Designing an antibody Fv against a Spiroplasma YlxM family protein

How can one binding surface hold both a loop at the end of a chain and a set of helices, when both mix greasy side chains with charged ones? Covering the nonpolar groups is usually rewarding, but burying a charge without a partner is costly. That is the problem posed by this site on a YlxM family DNA-binding protein from an unclassified Spiroplasma.

Target sequence: MKMWDLSKTNELNLLYDLYGKLLTPKQQKYFSLYLMENFSLQEIANELNVSRSAVHDAISKIINILNTYEEKMQLLAKDIRRKTLYAYYENETEANVEMLIAELRKID

Starting antibody Fv: VH: QVQLQQSGAELARPGASVKLSCKATGYTFTKYAMQWVKQRPGQGMEWIGAIDSEDGETRYTQKFKGKATLTADKSSSTAFMQLRSLASEDSAVYYCARSAAKNAPLSFDYWGQGTTLTVSS VL: QAVVTQESALTTSPGETVTLTCRSSTGAIRAIHGGNWVQEKPDHLFTGLIGGANVRIPGVPARFSGSLIGDKAALTITGAQTEDEAIYFCALVHDQLLVFGGGTKLTVL

Here is the predicted structure of the unmutated complex.
């Protein structure tokens, strides 16, 4: 992971990796085109033979669903926190292992 | 014992350039990123940018693009910030601060003592 | 451009729990925004407290903790001490750049 790390698009990819299987097959199709294929809303509309407005509403609803799952389950936040702890402690002395374990226990 | 030792106070004329330094000791310089922060009384703290000390990759807040140039010298474990075309608004205390993780300049663990820059007409 | 807002001042007493907050003009603060907290003591003595994802910086006293509460980032000091009297800045990541809040002056009486 490079110095510039997380963006809004990267967050959506991570949320989809965590929660995507909880979406309906139709919603998965919309969102995979949006994220994985980098289709514009118009390109998705053409592909699925629906209006651009319908695509916008579907994508917005899916984003809200993913955010709601994250609000309730916190899987992404916990994963980021664990990885951040690893990054902060990986070059520390063994004297800090007890503190690392204590911090990890607070996550789970 | 991580230390960030910044260069001494600078007095400059408008239009000049200045190069501030931040010497790092007590850790492996190339494993961390270095950040720079501007503080003026009554104007709060402004993040200027960051540099990856290993490959020299930089990131700047838009306001400081063209004003500040960040560099790093691995052999001396020293980070530098050059400020060009100095004006009165560049008068401030400038800090270097280490990021706790190289891949995310999103944190601040150790700070330098600050360098006061005064730009007088 | 994002504006990061903090309480200008708060007062607490030794042994009390106090919570400082940090709000972004762009919306709810999420884990990707960092939620960094920095302490400034007199004579420009700066120390990092909380880093990304509300992780305490190694070596920082356990009484300092970071969290997300509602739409805001929060710094909680559990059992405040007189030496905690300082200015506390939050800094958030927006579009891969850090934006500082205005700072909260904490008084411990």
């Amino acid at each position: 992971m490079k110095m510039w790390d997380l963006s809004k698009t990267n967050e959506l990819n991570l949320l989809y990796d965590l929660y995507g299987k909880l979406l309906t097959p139709k919603q998965q199709k919309y969102f995979s085109l949006y994220l994985m294929e980098n289709f514009s809303l118009q390109e998705i509309a053409n592909e699925l033979n629906v209006s651009r407005s319908a695509v916008h509403d579907a994508i917005s609803k899916i984003i809200n669903i993913l955010n709601t799952y994250e609000e309730k389950m916190q899987l992404l936040a916990k994963d980021i926190r664990r990885k951040t702890l690893y990054a902060y402690y990986e070059n520390e002395t063994e004297a800090n292992v007890e503190m690392l374990i204590a911090e990890l226990r607070k996550i789970d | 014992q991580v230390q960030l030792q910044q260069s001494g106070a600078e007095l400059a004329r408008p239009g000049a350039s200045v190069k501030l330094s931040c010497k790092a000791t007590g850790y492996t310089f190339t494993k961390y990123a270095m950040q720079w922060v501007k503080q003026r009384p009554g104007q709060g703290m402004e993040w200027i940018g960051a540099i990856d000390s290993e490959d020299g990759e930089t990131r700047y807040t838009q306001k400081f693009k063209g004003k500040a140039t960040l560099t790093a010298d691995k052999s001396s474990s020293t980070a530098f910030m050059q400020l060009r075309s100095l004006a009165s608004e560049d008068s401030a205390v400038y800090y270097c601060a280490r990021s706790a993780a190289k891949n995310a300049p999103l944190s601040f663990d150790y700070w330098g003592q600050g360098t006061t820059l005064t730009v007088s007409s | 451009q994002a504006v990061v807002t903090q309480e200008s001042a708060l007062t607490t007493s030794p042994g009390e729990t106090v919570t400082l907050t940090c709000r972004s003009s762009t919306g709810a603060i999420r884990a990707i925004h960092g939620g960094n907290w920095v302490q400034e003591k007199p004579d420009h003595l700066f120390t990092g407290l909380i880093g990304g994802a509300n992780v305490r910086i190694p070596g920082v006293p356990a009484r300092f903790s970071g969290s997300l509460i509602g739409d805001k980032a929060a710094l909680t000091i559990t059992g405040a001490q007189t030496e905690d009297e300082a200015i506390y800045f939050c800094a958030l990541v927006h579009d891969q750049l850090l934006v500082f809040g205005g700072g909260t002056k904490l008084t411990v009486l």

Every structure and binding outcome here is computed, not measured. Residues are numbered sequentially along each chain, not by an antibody convention. Binder residues are marked heavy-chain or light-chain, and each round is compared with the parent, the best design so far.

Round 1. Which way does affinity move with light-chain R56T? Prediction: it stays about where it is, and the parent is kept. In CDR-L2, Arg56 forms a salt bridge with target Glu103 but also lies near the like charge of target Lys106. Thr56 hydrogen-bonds to Glu103, including through its backbone, and light-chain Asn54 gains a backbone hydrogen bond to target Arg81. Giving up both an attraction and a repulsion for neutral hydrogen bonds appears to be an even trade.

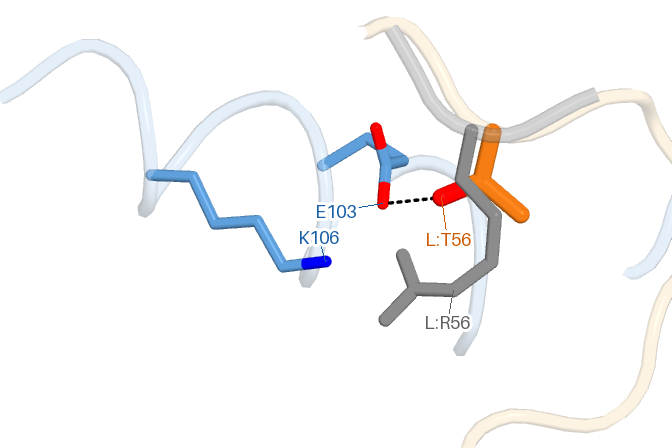
Light-chain R56T beside target Glu103 and Lys106, with the old side chain in gray, the new one in orange and target residues in blue. The close-ups each come from a single predicted structure, whose polar contacts are dashed; some don't hold up in repeat predictions, and the text doesn't count them.

Round 2. What is the verdict on heavy-chain A104P with light-chain Q96G? Prediction: no real change in binding, so neither is adopted. In CDR-H3, Ala104 only grazes target Met3, whereas Pro104 rests against target Lys83. Position 96 in CDR-L3 skims target Trp4 and Leu6 as either glutamine or glycine. Heavy-chain Ala101 loses its packing on target Tyr88, and light-chain Arg30 comes near the like charge of target Lys8, which may offset the new contact.

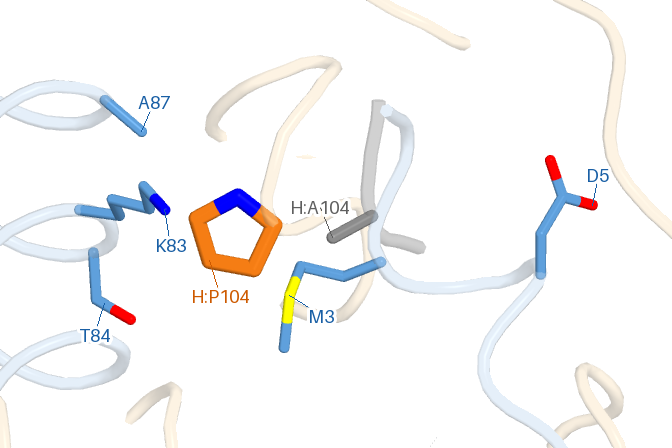
Heavy-chain A104P with target Met3, Lys83, Thr84 and Ala87.

Round 3. How does light-chain P58S affect binding strength? Prediction: it falls sharply, and the parent stands. Pro58 of CDR-L2 nestles against target Tyr88, Tyr89 and Glu92. The serine variant cannot be placed on the target with confidence, so its contacts are unknown. Proline's rigid, nonpolar ring suits aromatic neighbors, and serine probably gives up both that fit and the restraint on the loop.

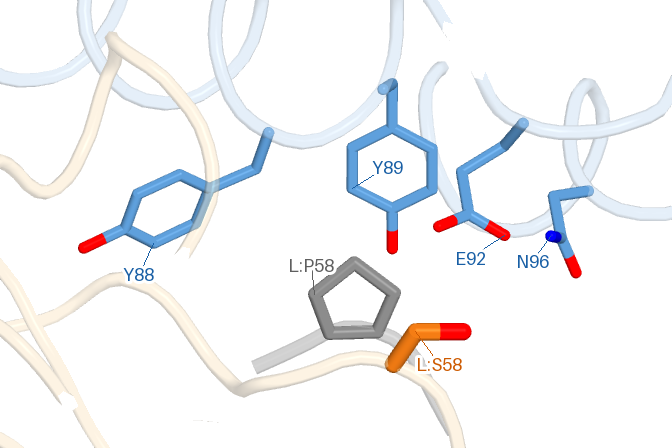
Light-chain P58S laid onto the parent's pose, with target Tyr88, Tyr89 and Glu92.

Round 4. Would a variant with heavy-chain D52Y and L106K lose its grip? Prediction: yes, its grip loosens, and both are dropped. Asp52 of CDR-H2 lies against target Met3, while the bulkier Tyr52 loses that contact and only brushes target Trp4. Position 106 in CDR-H3 has no lasting target contact as leucine or lysine. The lost packing is a plausible cause, though the lysine could also disturb its own loop.

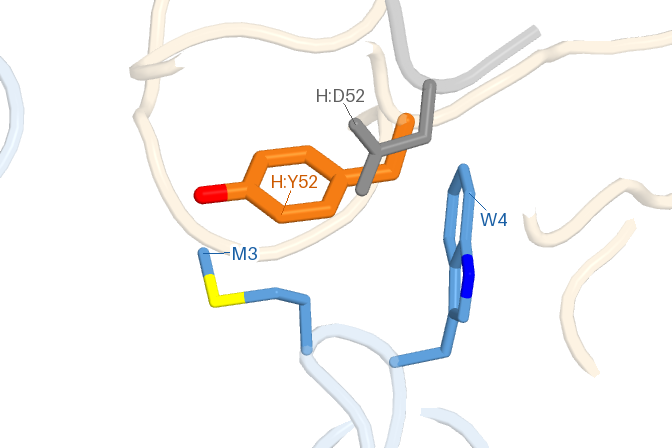
Heavy-chain D52Y with target Met3 and Trp4.

Round 5. Where does heavy-chain A101E take the affinity? Prediction: downward, so the parent remains. Ala101 of CDR-H3 fits against target Ala87 and Tyr88, but Glu101 keeps only a glancing touch on Ala87. This largely nonpolar patch seems to suit a methyl group better than a longer, charged side chain that finds no partner.

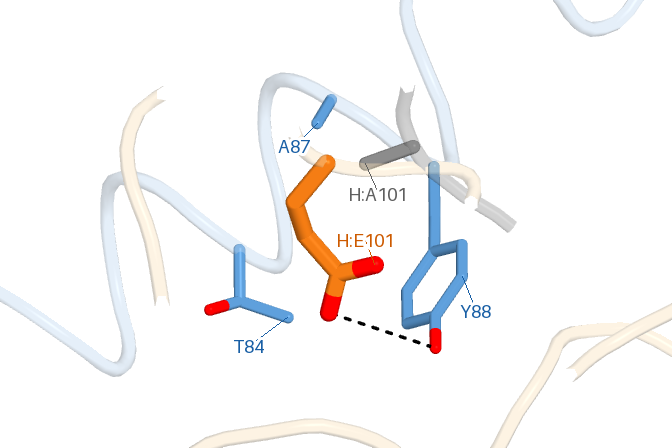
Heavy-chain A101E with target Thr84, Ala87 and Tyr88.

Round 6. How do heavy-chain K102R and light-chain G52H fare together? Prediction: very unfavorably, with much weaker binding, and neither is kept. In the parent, Lys102 of CDR-H3 just reaches target Met3, and Gly52 of CDR-L2 just reaches target Tyr88. The variant has no reliable modelled pose. Arginine preserves the charge, while histidine adds a ring where there was no side chain, so crowding near Tyr88 is a reasonable but unproven suspect.

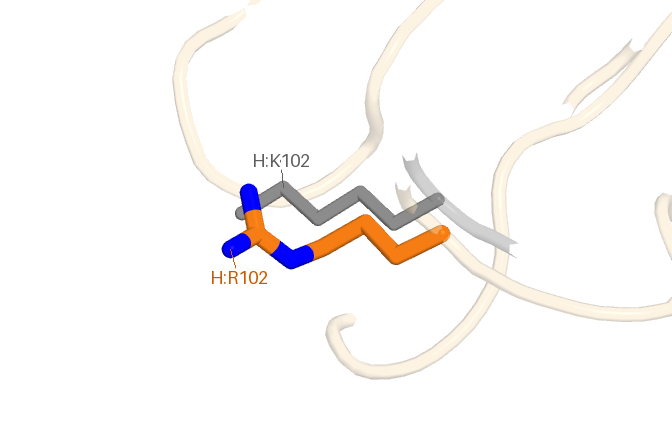
Heavy-chain K102R, with no target residue close enough to be drawn.

Round 7. What impact does heavy-chain P105F have on binding strength? Prediction: essentially none, and the parent is retained. Pro105 of CDR-H3 lightly touches target Met3 and Trp4, and Phe105 packs properly against Trp4. An aromatic ring evidently fits here, but the contacts do not explain why it brings no gain.

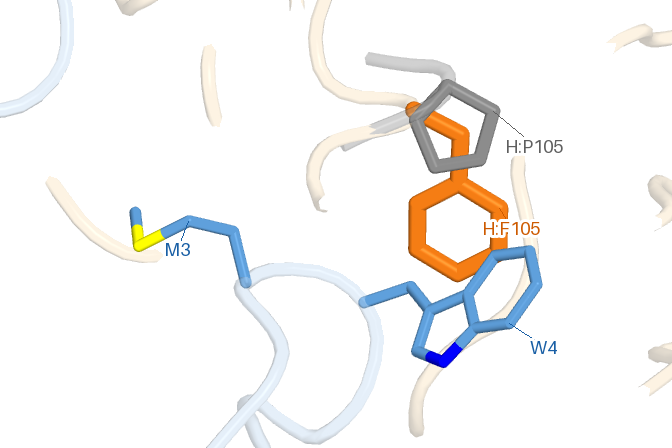
Heavy-chain P105F with target Met3 and Trp4.

Round 8. Would heavy-chain A104V with light-chain R56Y loosen the binder's hold? Prediction: yes, greatly, so both are discarded. Val104 packs on target Thr84 where alanine grazed Met3, and heavy-chain Ala101 loses its contact with target Tyr88. Tyr56 lies against target Glu103 and Lys106, with neither arginine's salt bridge nor the hydrogen bonds threonine made in round 1. Either a displaced CDR-H3 or a poorly partnered Glu103 could be responsible.

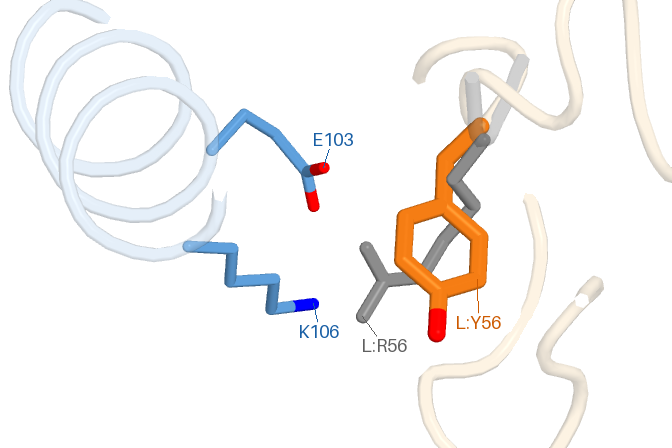
Light-chain R56Y with target Glu103 and Lys106.

Round 9. In which direction does light-chain H33Y shift affinity? Prediction: upward, and this variant becomes the parent. His33 of CDR-L1 makes no consistent contact with the target, whereas Tyr33 packs on target Leu6. Light-chain Ala31 loses its contact with target Ala77, but the larger ring probably more than repays this by covering a hydrophobic side chain in the target's N-terminal loop.

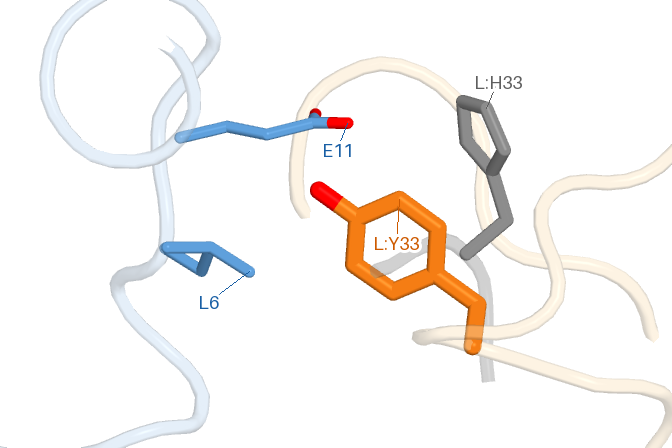
Light-chain H33Y with target Leu6 and Glu11.

Round 10. What is the verdict on heavy-chain D55W with light-chain R56T? Prediction: favorable, with stronger binding, and both join Tyr33 in the new parent. In CDR-H2, Asp55 has a salt bridge with target Lys2; Trp55 instead packs on that lysine and hydrogen-bonds to the backbone of target Met1. Thr56 again trades the salt bridge to target Glu103 for hydrogen bonds. Heavy-chain Ala33 and Lys102 gain packing on target Met3, and light-chain Gln96 bonds to the backbone of target Leu6. Heavy-chain Glu57 and Arg59 lose salt bridges to target Lys2 and Asp5, respectively, and light-chain Ile32 leaves target Glu11. Close packing and backbone bonds may serve this loop better than exposed ion pairs. The neutral result of round 1 points toward the tryptophan, but D55W is never tested alone.

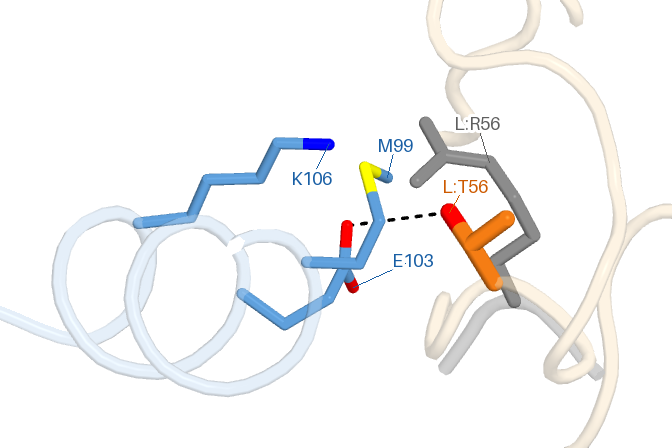
Light-chain R56T with target Met99, Glu103 and Lys106.

Round 11. What do heavy-chain A100F and light-chain R30K do to binding strength? Prediction: it drops steeply, and the parent is unchanged. Position 100 of CDR-H3 packs on target Tyr88 as either residue, and Lys30 of CDR-L1 keeps arginine's salt bridge to target Glu11. Light-chain Ile32 and Tyr33 gain contacts with target Leu6, while light-chain Ile57 loses Tyr88. Phenylalanine may crowd the residues around Tyr88, though these modest changes hardly account for so large a loss.

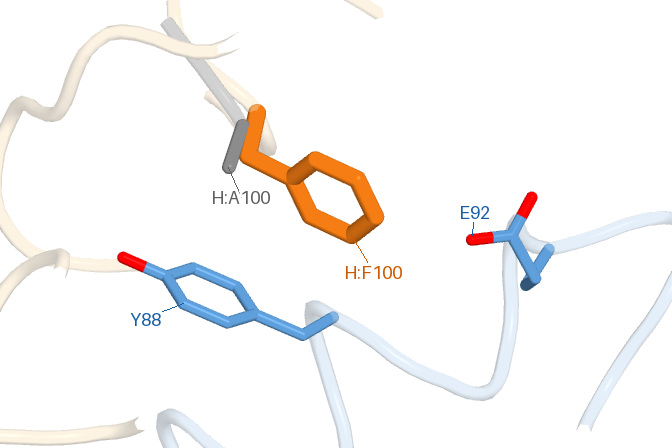
Heavy-chain A100F with target Tyr88 and Glu92.

Round 12. Would the grip slacken with heavy-chain A104G and light-chain Q96F? Prediction: yes, severely, and neither is carried forward. In the current parent, Ala104 sits against target Thr84; glycine loses this and merely skims target Met3. Gln96 packs on target Asp5 and hydrogen-bonds to the Leu6 backbone, whereas Phe96 lies on target Leu6 and Ser7 and cannot make that side-chain bond. Light-chain Tyr33 shifts from target Trp4 to Leu6. Each substitution removes a specific interaction, so either could contribute.

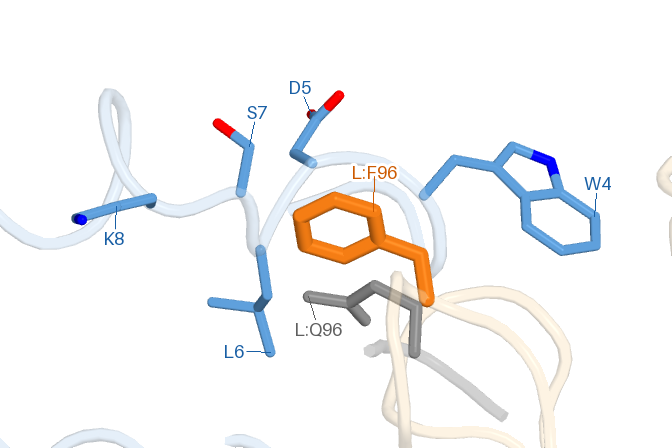
Light-chain Q96F with target Trp4, Asp5, Leu6 and Ser7.

Round 13. Which way does affinity go with light-chain G51W? Prediction: far downward, so the parent stays. Gly51 is a framework residue next to CDR-L2 that makes only faint contact with target Tyr88. With tryptophan, no dependable pose emerges. There is probably no room for an indole here, or the backbone needs glycine's freedom.

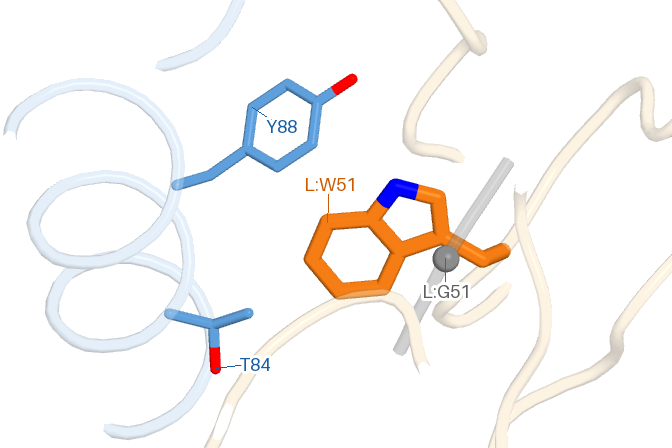
Light-chain G51W with target Thr84 and Tyr88.

Round 14. How does the pair heavy-chain N103D and A104V fare? Prediction: very unfavorably, with much weaker binding, and both are set aside. Asn103 of CDR-H3 packs on target Met1 and hydrogen-bonds to target Glu90, but Asp103 only brushes target Lys2 and Trp4. Val104 keeps target Thr84 and adds Tyr88. Heavy-chain Ala33 and Arg59 lose target Met3, and heavy-chain Lys102 loses its bond to the Met1 backbone. Aspartate may be repelled by Glu90, although valine also appears in round 8 and could share the blame.

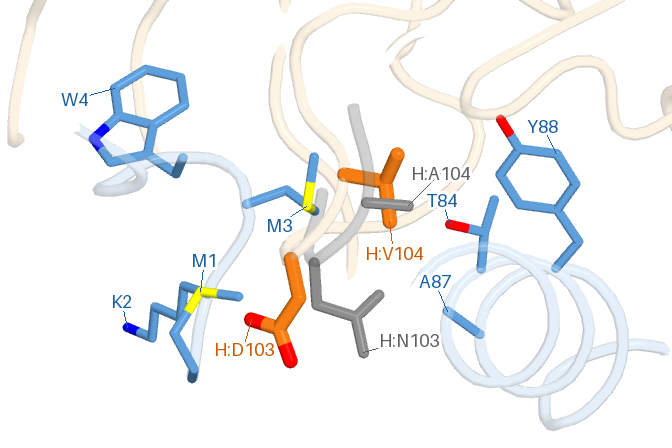
Heavy-chain N103D and A104V with target Met1, Lys2, Trp4, Thr84 and Tyr88.

Round 15. What is the effect of heavy-chain S107G on binding strength? Prediction: it decreases, and serine is kept. Ser107 of CDR-H3 hydrogen-bonds to target Tyr88, which glycine scarcely touches. Heavy-chain Leu106 picks up a backbone bond to Tyr88, heavy-chain Tyr32 reaches target Asn91, and light-chain Ile32 returns to target Glu11. However, heavy-chain Arg59 loses target Met3, and heavy-chain Lys102 loses its hold on Met1 and Met3. The serine may therefore help position the loop as well as bind Tyr88.

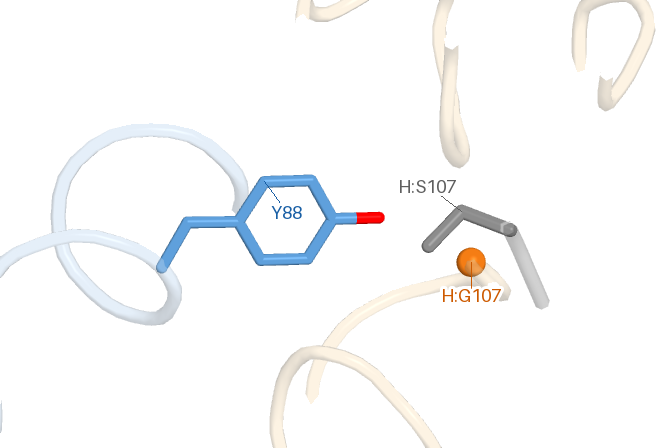
Heavy-chain S107G with target Tyr88.

Round 16. Would heavy-chain A104W weaken the hold on the target? Prediction: yes, drastically, and the parent is retained. Tryptophan packs on target Thr84 just as alanine does, but heavy-chain Arg59 loses target Met3, and heavy-chain Lys102 and Asn103 lose contacts with target Met1. The added bulk seems to push the target's N-terminal loop away. A need for a compact residue also fits the tolerated proline and the poorer predictions with valine, though those come with other substitutions.

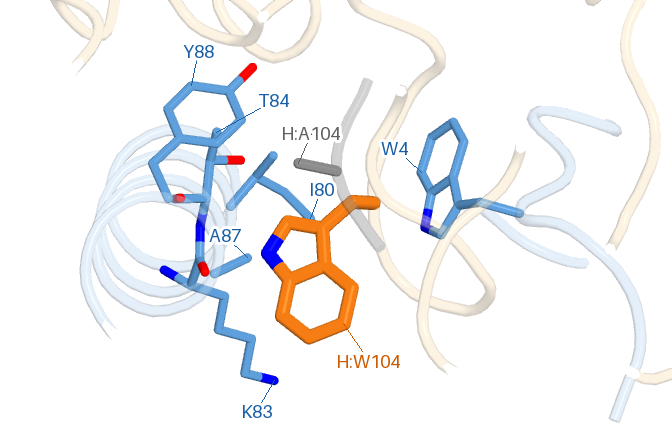
Heavy-chain A104W with target Trp4, Ile80, Lys83, Thr84, Ala87 and Tyr88.

Round 17. Where does affinity move with light-chain R30D and P58L? Prediction: steeply downward, and neither is adopted. The parent's Arg30 pairs with target Glu11, and Pro58 rests on target Tyr88, Tyr89 and Glu92. The variant's pose is too uncertain to read contacts from. Aspartate would put a negative charge near Glu11, and leucine is nonpolar but lacks proline's ring. Round 3 suggests that losing the proline could suffice.

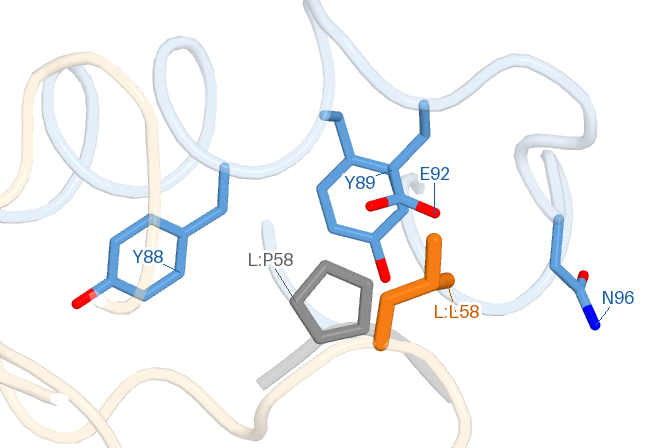
Light-chain P58L laid onto the parent's pose, with target Tyr88, Tyr89 and Glu92.

The best design is the parent made in round 10, carrying heavy-chain D55W and light-chain H33Y and R56T. It is predicted to bind far better than the starting design, with a confidently modelled interface.

Final sequence: VH: QVQLQQSGAELARPGASVKLSCKATGYTFTKYAMQWVKQRPGQGMEWIGAIDSEWGETRYTQKFKGKATLTADKSSSTAFMQLRSLASEDSAVYYCARSAAKNAPLSFDYWGQGTTLTVSS VL: QAVVTQESALTTSPGETVTLTCRSSTGAIRAIYGGNWVQEKPDHLFTGLIGGANVTIPGVPARFSGSLIGDKAALTITGAQTEDEAIYFCALVHDQLLVFGGGTKLTVL

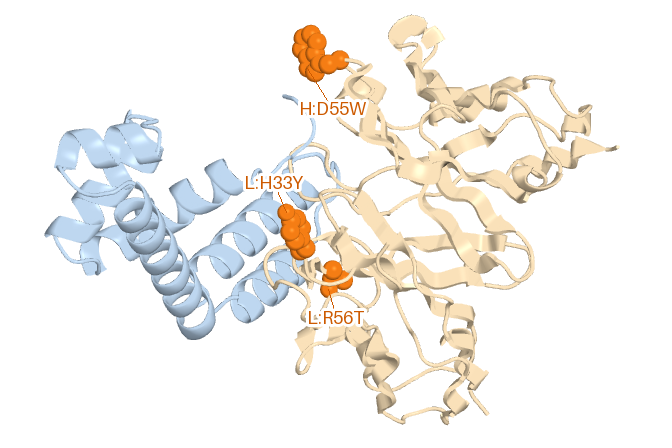
The final complex, with the target in pale blue, the binder in pale orange and the side chains that differ from the start as orange spheres.

What does this target want from a binder? Around target Tyr88, the predictions favor small or rigid residues in a close fit: heavy-chain Ala100, Ala101 and the hydrogen-bonding Ser107, with light-chain Gly51, Gly52, Val55, Ile57 and Pro58. They also favor a compact residue at heavy-chain 104, against target Thr84.

Along the target's loop from Met1 to Leu6, the predictions favor aromatic packing and hydrogen bonds to the backbone. Light-chain Tyr33, which ends up on target Trp4, and heavy-chain Trp55 supply the rings, while heavy-chain Asp52, Trp55, Arg59 and Lys102 and light-chain Gln96 supply the bonds. The best design meets the target's glutamates with a positive charge or a hydrogen-bond donor: light-chain Arg30 at Glu11, heavy-chain Asn103 at Glu90 and light-chain Thr56 at Glu103.

The predictions argue against replacing light-chain Pro58, adding bulk at light-chain 51 or heavy-chain 104, putting an acid at heavy-chain 101 and removing the hydroxyl of heavy-chain Ser107. Less certainly, because the evidence comes from paired substitutions, they discourage large rings at heavy-chain 52 and 100 or light-chain 52, and negative charges facing the target's glutamates.